Point mutations in a nanobody against the winged helix domain of DprA

The target is the DprA winged helix domain-containing protein from Luteitalea sp. TBR-22, possibly one domain of the full protein.

Target sequence: MAFRLLLSGGMNQRAHPSFNRPEALQRVVGEYLEMPGLSLSASQAARLWHLDARQCEQLLEVLVDRHFLHRTSRGLYVRPSQH

Starting nanobody, numbered sequentially along the chain: EVQLVESGGGLVQAGDSLRLSCTASGRTSSIFFMAWFRQAPGKEREFVSVIDWSDGSTDYADSVRGRFSISADSAKNTVYLQMNSLKPEDTAVYYCAVITLETLIKHAGRGLYFHWGQGTQVTVSS

Here is the predicted structure of the unmutated complex.
């Protein structure tokens, strides 16, 4: 069971405070799983989650690259439709 | 799923260098981060180093900063840990670990989780 080691590690916050992408990424993934119909622009998401706008956009684009999200032509980030 | 195979461990003397490798196979396109952890006998597993697979940025535990270097060869799906100026205190089993889209989805909201390799023993004698 690895979860205890992960929680106690604090790998990004203690050693390099600006390197907090794993926690932010997990939070964003969790939000979209809790609310599958969620539709946000990068700026709306940054405001909603109190994230740096640049970092938030980078996280959303990484999730698009990994096929977890889809970016619409109007710049909204959504979960892909069921196929 | 992603499978991890570590290698490069061994017995060395204080002051020596050693390079560990970890090769990922399977669904490697879903990797977000790869990391090294270590566990000395009787102790909790501790963070050593991490690399962000998307932009190559890295981080290190204070105890190894300046001595250890993490790098990646994305063409080979391999991460390396270059360990210089080794000390007896570095003796441990070293584990490769990965955060993937699958681990994020499976454990969303419950903290960060890794998939772990089997580990490779590093022993540094005085």
């Amino acid at each position: 069971m690895a979860f205890r080691l992960l929680l106690s590690g604090g790998m990004n916050q203690r050693a390099h405070p600006s390197f907090n992408r794993p926690e932010a990424l997990q939070r964003v993934v969790g939000e979209y799983l809790e609310m599958p119909g969620l539709s946000l622009s990068a700026s709306q998401a940054a405001r909603l989650w109190h994230l740096d706008a640049r970092q938030c956009e980078q996280l959303l684009e990484v999730l698009v690259d990994r096929h977890f999200l889809h970016r619409t032509s109007r710049g909204l980030y959504v979960r892909p439709s069921q196929h | 799923e992603v499978q991890l195979v570590e290698s490069g461990g061994g017995l060395v003397q204080a002051g020596d260098s050693l390079r560990l490798s970890c090769t990922a196979s399977g669904r490697t396109s879903s990797i977000f981060f790869m990391a090294w952890f270590r566990q000395a006998p009787g102790k909790e597993r501790e963070f050593v180093s991490v690399i962000d697979w998307s932009d190559g940025s890295t981080d290190y535990a204070d105890s190894v900063r300046g001595r250890f270097s993490i790098s990646a060869d994305s063409a080979k799906n391999t991460v390396y840990l270059q360990m210089n100026s080794l000390k007896p205190e570095d003796t441990a089993v070293y584990y490769c670990a990965v955060i993937t889209l699958e681990t994020l989805i499976k454990h969303a909201g419950r903290g960060l989780y890794f998939h772990w390799g089997q580990g490779t023993q590093v022993t540094v004698s005085s």

Every structure and every verdict on binding below is computed from predicted models; nothing here has been measured in the laboratory.

The first candidate carries tryptophan in place of Phe32, in CDR1 of the nanobody, and is compared with the starting design, which serves as the reference. Its predicted affinity falls. In the reference, Phe32 sits against target residues Leu25, Val62, Leu63 and Arg66. The candidate's pose is too uncertain to read new contacts from. Tryptophan is larger than phenylalanine, so crowding is a plausible cause. The reference is unchanged.

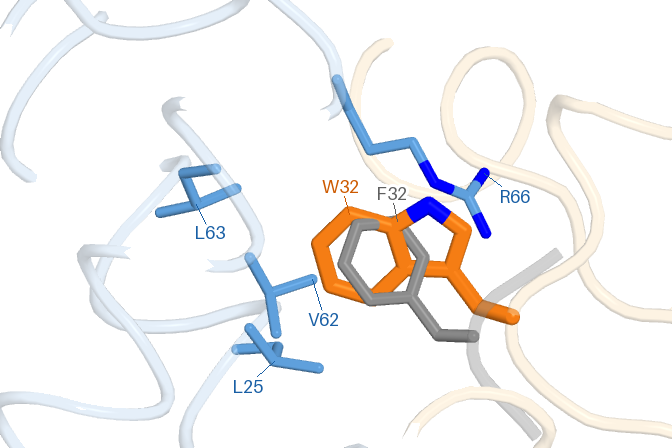
Close-up of tryptophan in place of Phe32, with the old side chain in gray, the new one in orange and target residues Leu25, Val62, Leu63 and Arg66 in blue. Dashes in these pictures mark polar contacts in a single prediction; a bond that most other predictions lack is treated as absent in the text.

The next candidate combines two mutations, leucine in place of Phe33 in CDR1 and methionine in place of Leu112 in CDR3. The modelled interaction gets weaker. Phe33 lies against target Arg21 and Pro22; Leu112 touches target Leu6, Pro22 and Gln26, and its backbone hydrogen-bonds to Gln26. No dependable pose shows what replaces these contacts. The first mutation removes an aromatic ring and the second alters side-chain shape, but the pair cannot be separated. The reference stays.

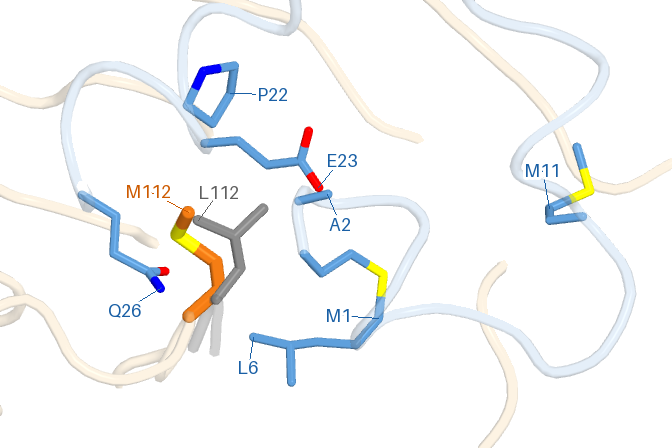
Close-up of methionine in place of Leu112, with target residues including Leu6, Pro22, Glu23 and Gln26.

Methionine in place of Asp52, in CDR2, comes next. Predicted affinity falls again. Asp52 forms a salt bridge with target Arg21 in the reference, and methionine, having no charge, cannot form one. That loss probably contributes, although the candidate's own contacts are not reliably predicted. Asp52 is retained.

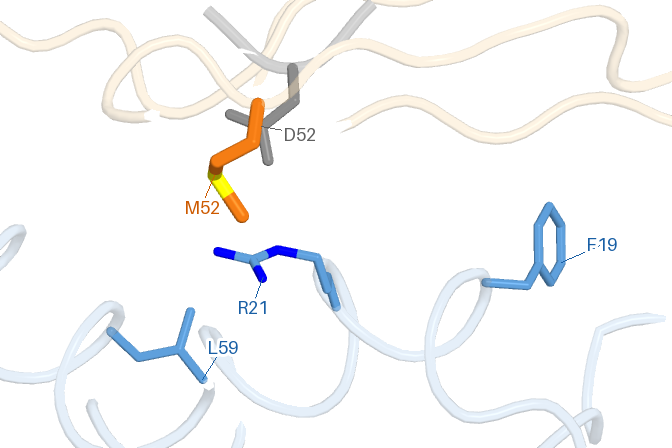
Close-up of methionine in place of Asp52, with target residues Phe19, Arg21 and Leu59.

A further candidate returns to position 32, now with leucine in place of Phe32. Predicted affinity rises. Leu32 keeps contact with target Leu25 and Arg66 but not with Val62 or Leu63. The pose shifts: the backbone of Ser30 now hydrogen-bonds to Arg66, and Ser57 hydrogen-bonds to Arg21, while Leu101 loses Phe68 and Leu104 loses Val29. Lys106 also comes close to target Arg4, a like-charge pairing that should not help. The smaller side chain may allow a better overall fit, in keeping with the result for tryptophan. Leu32 is carried forward in the new reference.

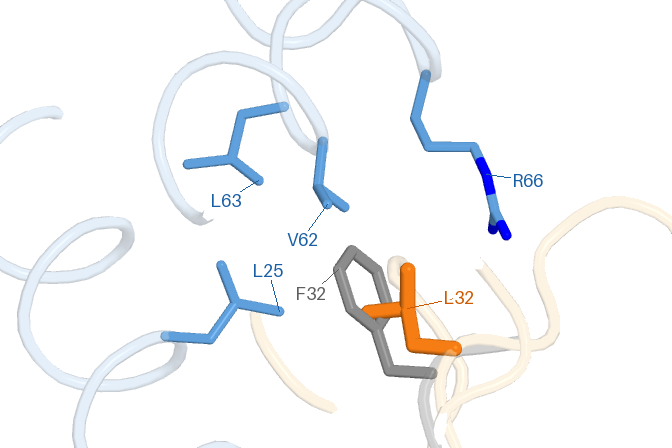
Close-up of leucine in place of Phe32, with target residues Leu25, Val62, Leu63 and Arg66.

In the next candidate, phenylalanine stands in place of Leu104, in CDR3. The predicted affinity drops sharply. Leu104 rests on target Leu25 and Gln26 in the reference; where Phe104 would settle is not predicted with any confidence. Since the mutation preserves hydrophobic character, the bulk and rigidity of the ring are the likelier problem. Leu104 remains.

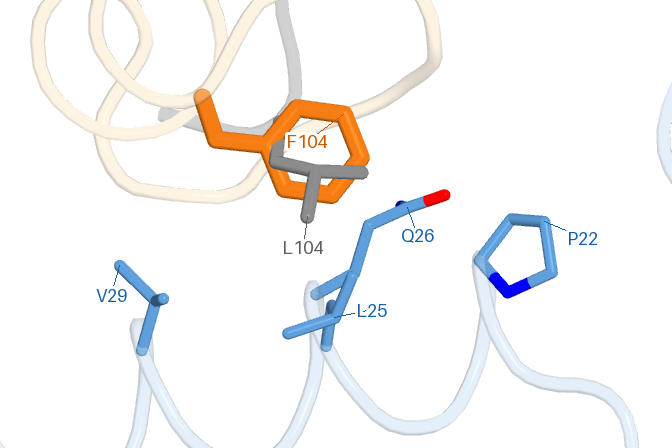
Close-up of phenylalanine in place of Leu104, with target residues Pro22, Leu25, Gln26 and Val29.

Phenylalanine in place of Gly111, also in CDR3, is then tried. The modelled interaction weakens. Gly111 contributes through its backbone, which hydrogen-bonds to target Gln26. Glycine has no side chain, so a large ring here may disturb the close approach, though the uncertain pose leaves this unconfirmed. The reference keeps Gly111.

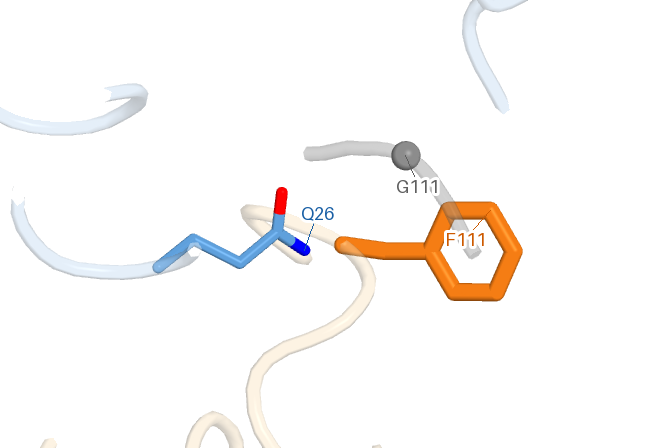
Close-up of phenylalanine in place of Gly111, laid onto the reference's pose, with target residue Gln26.

Another double candidate places tyrosine in place of Leu32 and threonine in place of Ser57, in CDR2. Predicted affinity falls steeply. In the reference, Leu32 lies on target Leu25 and Arg66, and Ser57 hydrogen-bonds to Arg21. Tyrosine restores a large ring at position 32, while threonine keeps a hydroxyl but adds a methyl group. Either could be harmful; the prediction gives no trustworthy contacts and does not divide the blame. Neither mutation is kept.

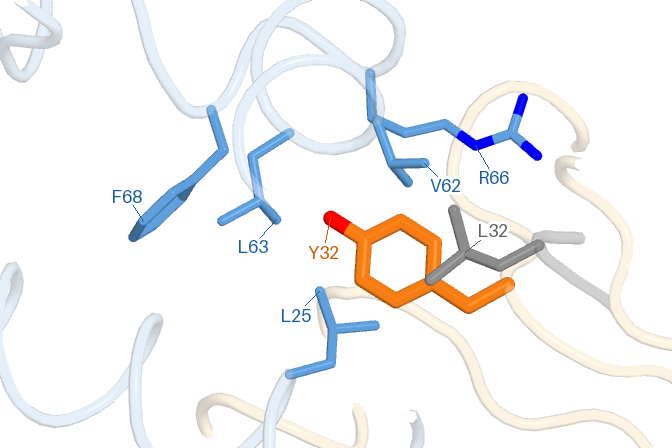
Close-up of tyrosine in place of Leu32, with target residues Leu25, Val62, Leu63, Arg66 and Phe68.

Position 33 is changed next, with glutamate in place of Phe33. The modelled interaction becomes far weaker. Phe33 now touches target Phe19, Arg21, Pro22 and Leu25. Glutamate might be expected to suit Arg21, but its charge is poorly matched to the other, mostly hydrophobic neighbors, which may outweigh any attraction. The new contacts cannot be read with confidence. Phe33 stays.

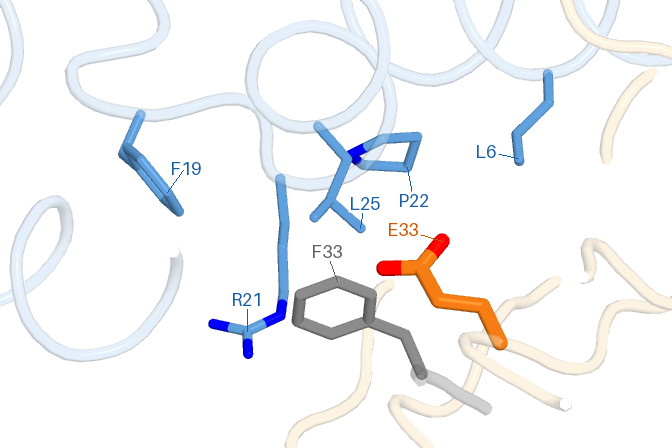
Close-up of glutamate in place of Phe33, with target residues Leu6, Phe19, Arg21, Pro22 and Leu25.

The following candidate has proline in place of Leu112. Its predicted affinity falls by a large margin. Leu112 lies against target Pro22, Glu23 and Gln26 in the reference. Proline has a compact ring that restricts the backbone, so it may be unable to hold the loop as leucine does, but the candidate's placement is unclear. Leu112 is retained.

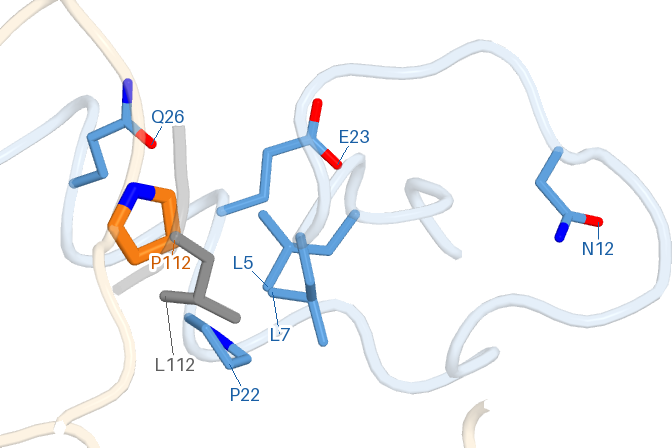
Close-up of proline in place of Leu112, with target residues including Pro22, Glu23 and Gln26.

Two mutations then arrive together, tyrosine in place of Phe33 and aspartate in place of Gly109, in CDR3. Predicted affinity rises. Tyr33 keeps only Pro22 of its earlier contacts, and Asp109 has no lasting contact with the target. Elsewhere, framework residues Phe37 and Phe47 reach target Phe19, and Phe47 also reaches Ser18, while the hydrogen bonds from Ser30 to Arg66 and from Ser57 to Arg21 disappear. This mixed exchange does not clearly explain the gain, nor show which mutation matters. Both join Leu32 in the new reference.

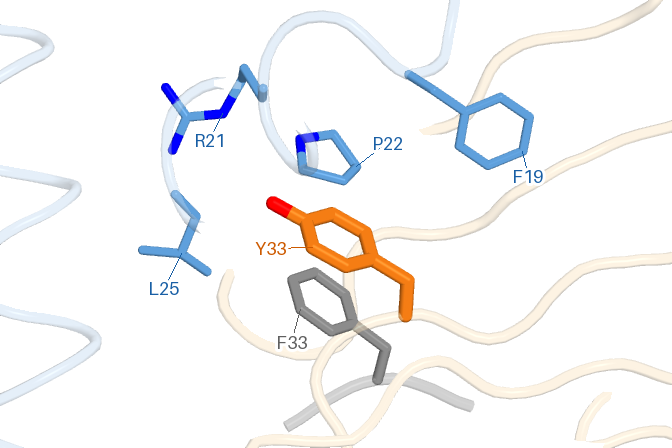
Close-up of tyrosine in place of Phe33, with target residues Phe19, Arg21, Pro22 and Leu25.

Next come asparagine in place of Asp59, in CDR2, and aspartate in place of Leu104. The modelled interaction is far weaker. Asp59 hydrogen-bonds to target Ser18 in the reference, and Leu104 lies on Leu25, Gln26 and Val29. The first mutation removes a charge; the second puts one beside two hydrophobic target residues, which looks unfavorable. With no firm pose and two changes at once, their shares remain unknown. Both are dropped.

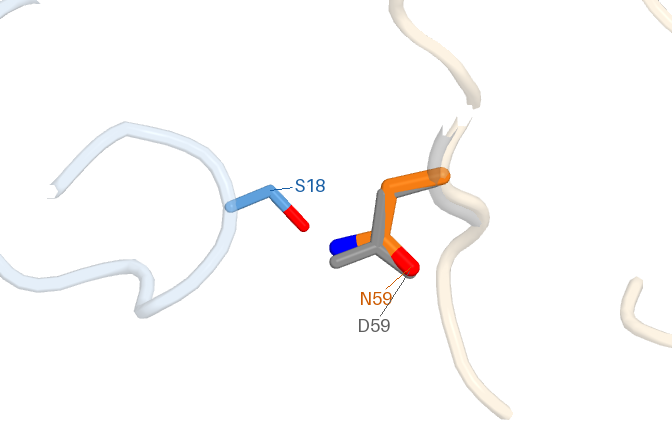
Close-up of asparagine in place of Asp59, laid onto the reference's pose, with target residue Ser18.

Tyrosine in place of Leu112 is the next mutation. Predicted affinity falls far below the reference. Leu112 touches target Phe19, Pro22, Glu23 and Gln26, and its backbone hydrogen-bonds to Gln26. Tyrosine is bulkier and may not fit among these residues, but its actual contacts are left unresolved. Leucine stays at 112.

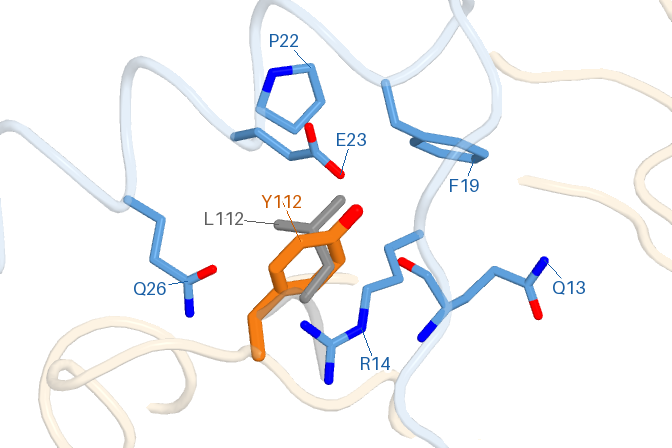
Close-up of tyrosine in place of Leu112, laid onto the reference's pose, with target residues including Phe19, Pro22, Glu23 and Gln26.

Tyrosine in place of Phe114, near the end of CDR3, follows. Predicted affinity rises greatly. Phe114 touches target Phe19 in the reference, whereas Tyr114 has no steady contact with the target. The benefit therefore seems to come through the shifted pose: Tyr33 now lies on Phe19 and its side chain hydrogen-bonds to the backbone of target Asn20, and Asp52 also meets Phe19. In exchange, Phe37 loses Phe19, and Phe47 loses His16 and Ser18. Why the added hydroxyl at 114 favors this pose is not evident from the contacts. Tyr114 is carried forward with Leu32, Tyr33 and Asp109.

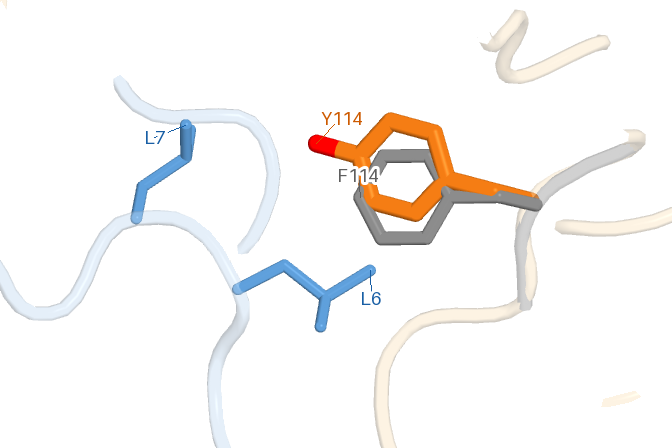
Close-up of tyrosine in place of Phe114, with the old binder laid onto the new pose and target residues Leu6 and Leu7.

The next candidate has glutamate in place of Asp59 and glutamate in place of Tyr114. The modelled interaction gets weaker. Asp59 touches target Phe19 and forms a salt bridge with Arg21; Glu59 keeps Phe19 but not the salt bridge, despite having the same charge. Its extra length may place that charge poorly. Glu114, like Tyr114, has no steady target contact. Leu104 gains Val29 and the backbone of Ala108 gains a hydrogen bond to Gln26, while Ile105 loses Leu33. The two mutations cannot be judged separately, and neither is kept.

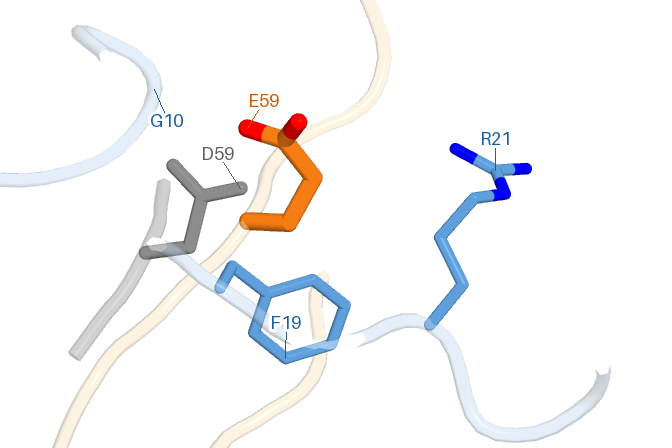
Close-up of glutamate in place of Asp59, with target residues Gly10, Phe19 and Arg21.

Phenylalanine in place of Tyr33 now tests that position alone. Predicted affinity falls far. The hydrogen bond to the backbone of target Asn20 goes, as does contact with Phe19, though Phe33 touches Arg21, Pro22 and Leu25. Asp52 and Asp55 gain salt bridges with Arg21, yet these do not compensate. The missing hydroxyl is the simplest explanation, since the ring itself is retained. Tyr33 stays.

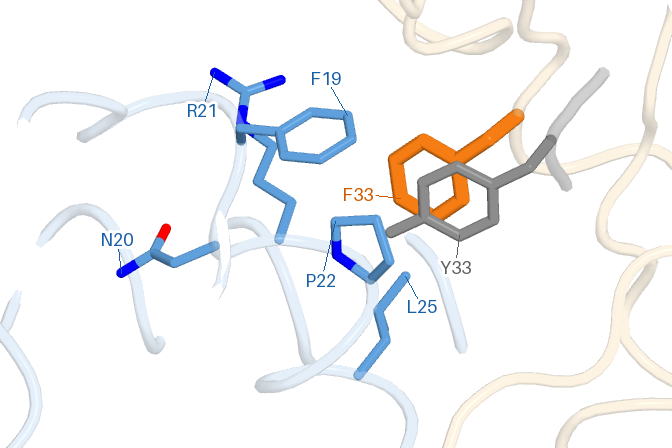
Close-up of phenylalanine in place of Tyr33, with target residues Phe19, Asn20, Arg21, Pro22 and Leu25.

Glutamine in place of Tyr113, in CDR3, is next. Predicted affinity is essentially unchanged. Neither side chain has a steady contact with the target, which fits the neutral result. A small shift gives Leu104 contact with Val29 and costs Ile105 its contact with Leu33. The reference keeps Tyr113.

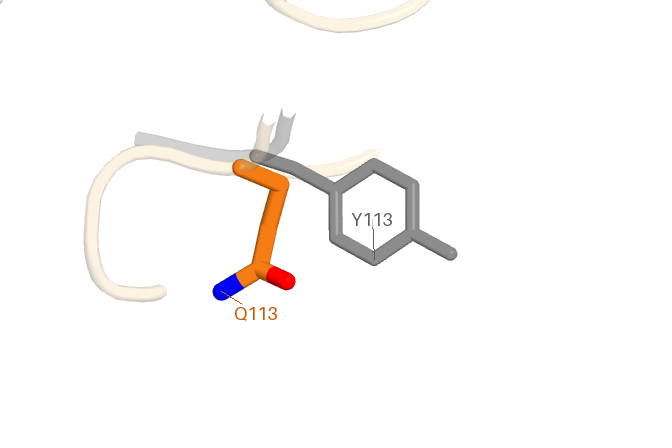
Close-up of glutamine in place of Tyr113, with the old binder laid onto the new pose and no target residue close enough to be drawn.

Another candidate has methionine in place of Leu104. The modelled interaction gets stronger. Met104 keeps target Leu25 and Gln26 and adds Val29, while framework Ser74 gains a side-chain hydrogen bond to the backbone of target Met1. Methionine's flexible, unbranched side chain may reach along this surface where the rigid ring of phenylalanine could not. Met104 enters the reference alongside Leu32, Tyr33, Asp109 and Tyr114.

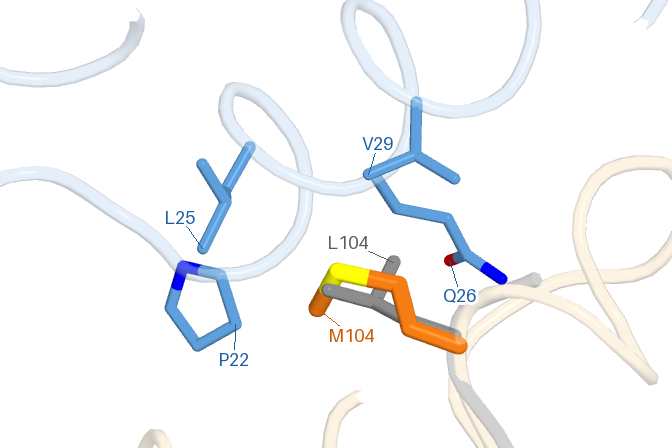
Close-up of methionine in place of Leu104, with the old binder laid onto the new pose and target residues Pro22, Leu25, Gln26 and Val29.

Isoleucine in place of Tyr33 follows. Predicted affinity falls steeply. Ile33 retains Pro22 but loses Phe19 and the hydrogen bond to the backbone of Asn20, as a side chain without a ring or hydroxyl might. Ser74 also loses its bond to Met1. New salt bridges from Asp52 and Asp55 to Arg21 again fail to make up the difference. Tyr33 is retained.

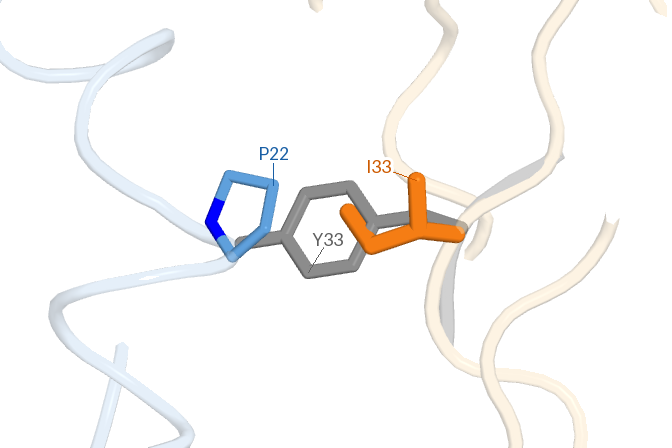
Close-up of isoleucine in place of Tyr33, with the old binder laid onto the new pose and target residue Pro22.

The next pair is aspartate in place of Ser29, in CDR1, and glycine in place of Ser54, in CDR2. Predicted affinity falls. Asp29 remains only marginally in contact with target Arg66, so its opposite charge brings no visible salt bridge. Gly54 gives up slight contacts with Met1 and Val62, and the hydrogen bond from Ser74 to Met1 is lost. That loss may matter, but the two mutations are not separated. The reference stands.

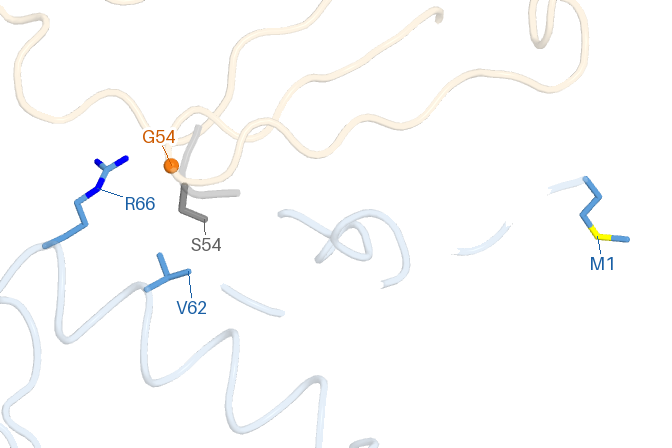
Close-up of glycine in place of Ser54, with target residues Met1, Val62 and Arg66.

The best design overall is thus the one with Leu32, Tyr33, Met104, Asp109 and Tyr114, and its predicted affinity is far above that of the starting nanobody.

Best design: EVQLVESGGGLVQAGDSLRLSCTASGRTSSILYMAWFRQAPGKEREFVSVIDWSDGSTDYADSVRGRFSISADSAKNTVYLQMNSLKPEDTAVYYCAVITLETMIKHADRGLYYHWGQGTQVTVSS

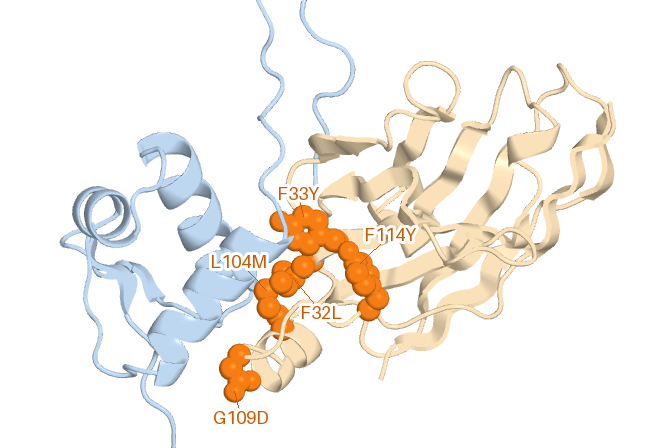
The whole complex, with the target in pale blue, the binder in pale orange and the side chains that differ from the start as orange spheres.

Taken together, the predictions favor a binder that places a compact hydrophobic side chain at 32, against target Leu25 and Arg66; leucine does better there than phenylalanine or tryptophan. Position 33 wants both a ring and a hydroxyl, to meet Phe19 and Pro22 and to hydrogen-bond to the backbone of Asn20. Phenylalanine and isoleucine each fall well short of tyrosine, and glutamate fared badly in place of the earlier phenylalanine. At 104, a flexible hydrophobic chain suits Leu25, Gln26 and Val29, with methionine preferred to leucine and phenylalanine to be avoided.

Leucine is best left at 112, since proline and tyrosine are both strongly disfavored, and glycine at 111, where the backbone meets Gln26. Aspartate is favored over methionine at 52, and aspartate at 59 supplies a salt bridge to Arg21, though its replacements were only tried alongside other changes. Extra salt bridges to Arg21 do not rescue a poor residue at 33. Tyrosine at 114 helps without steady contact, position 113 tolerates glutamine, and the value of aspartate at 109 remains unresolved.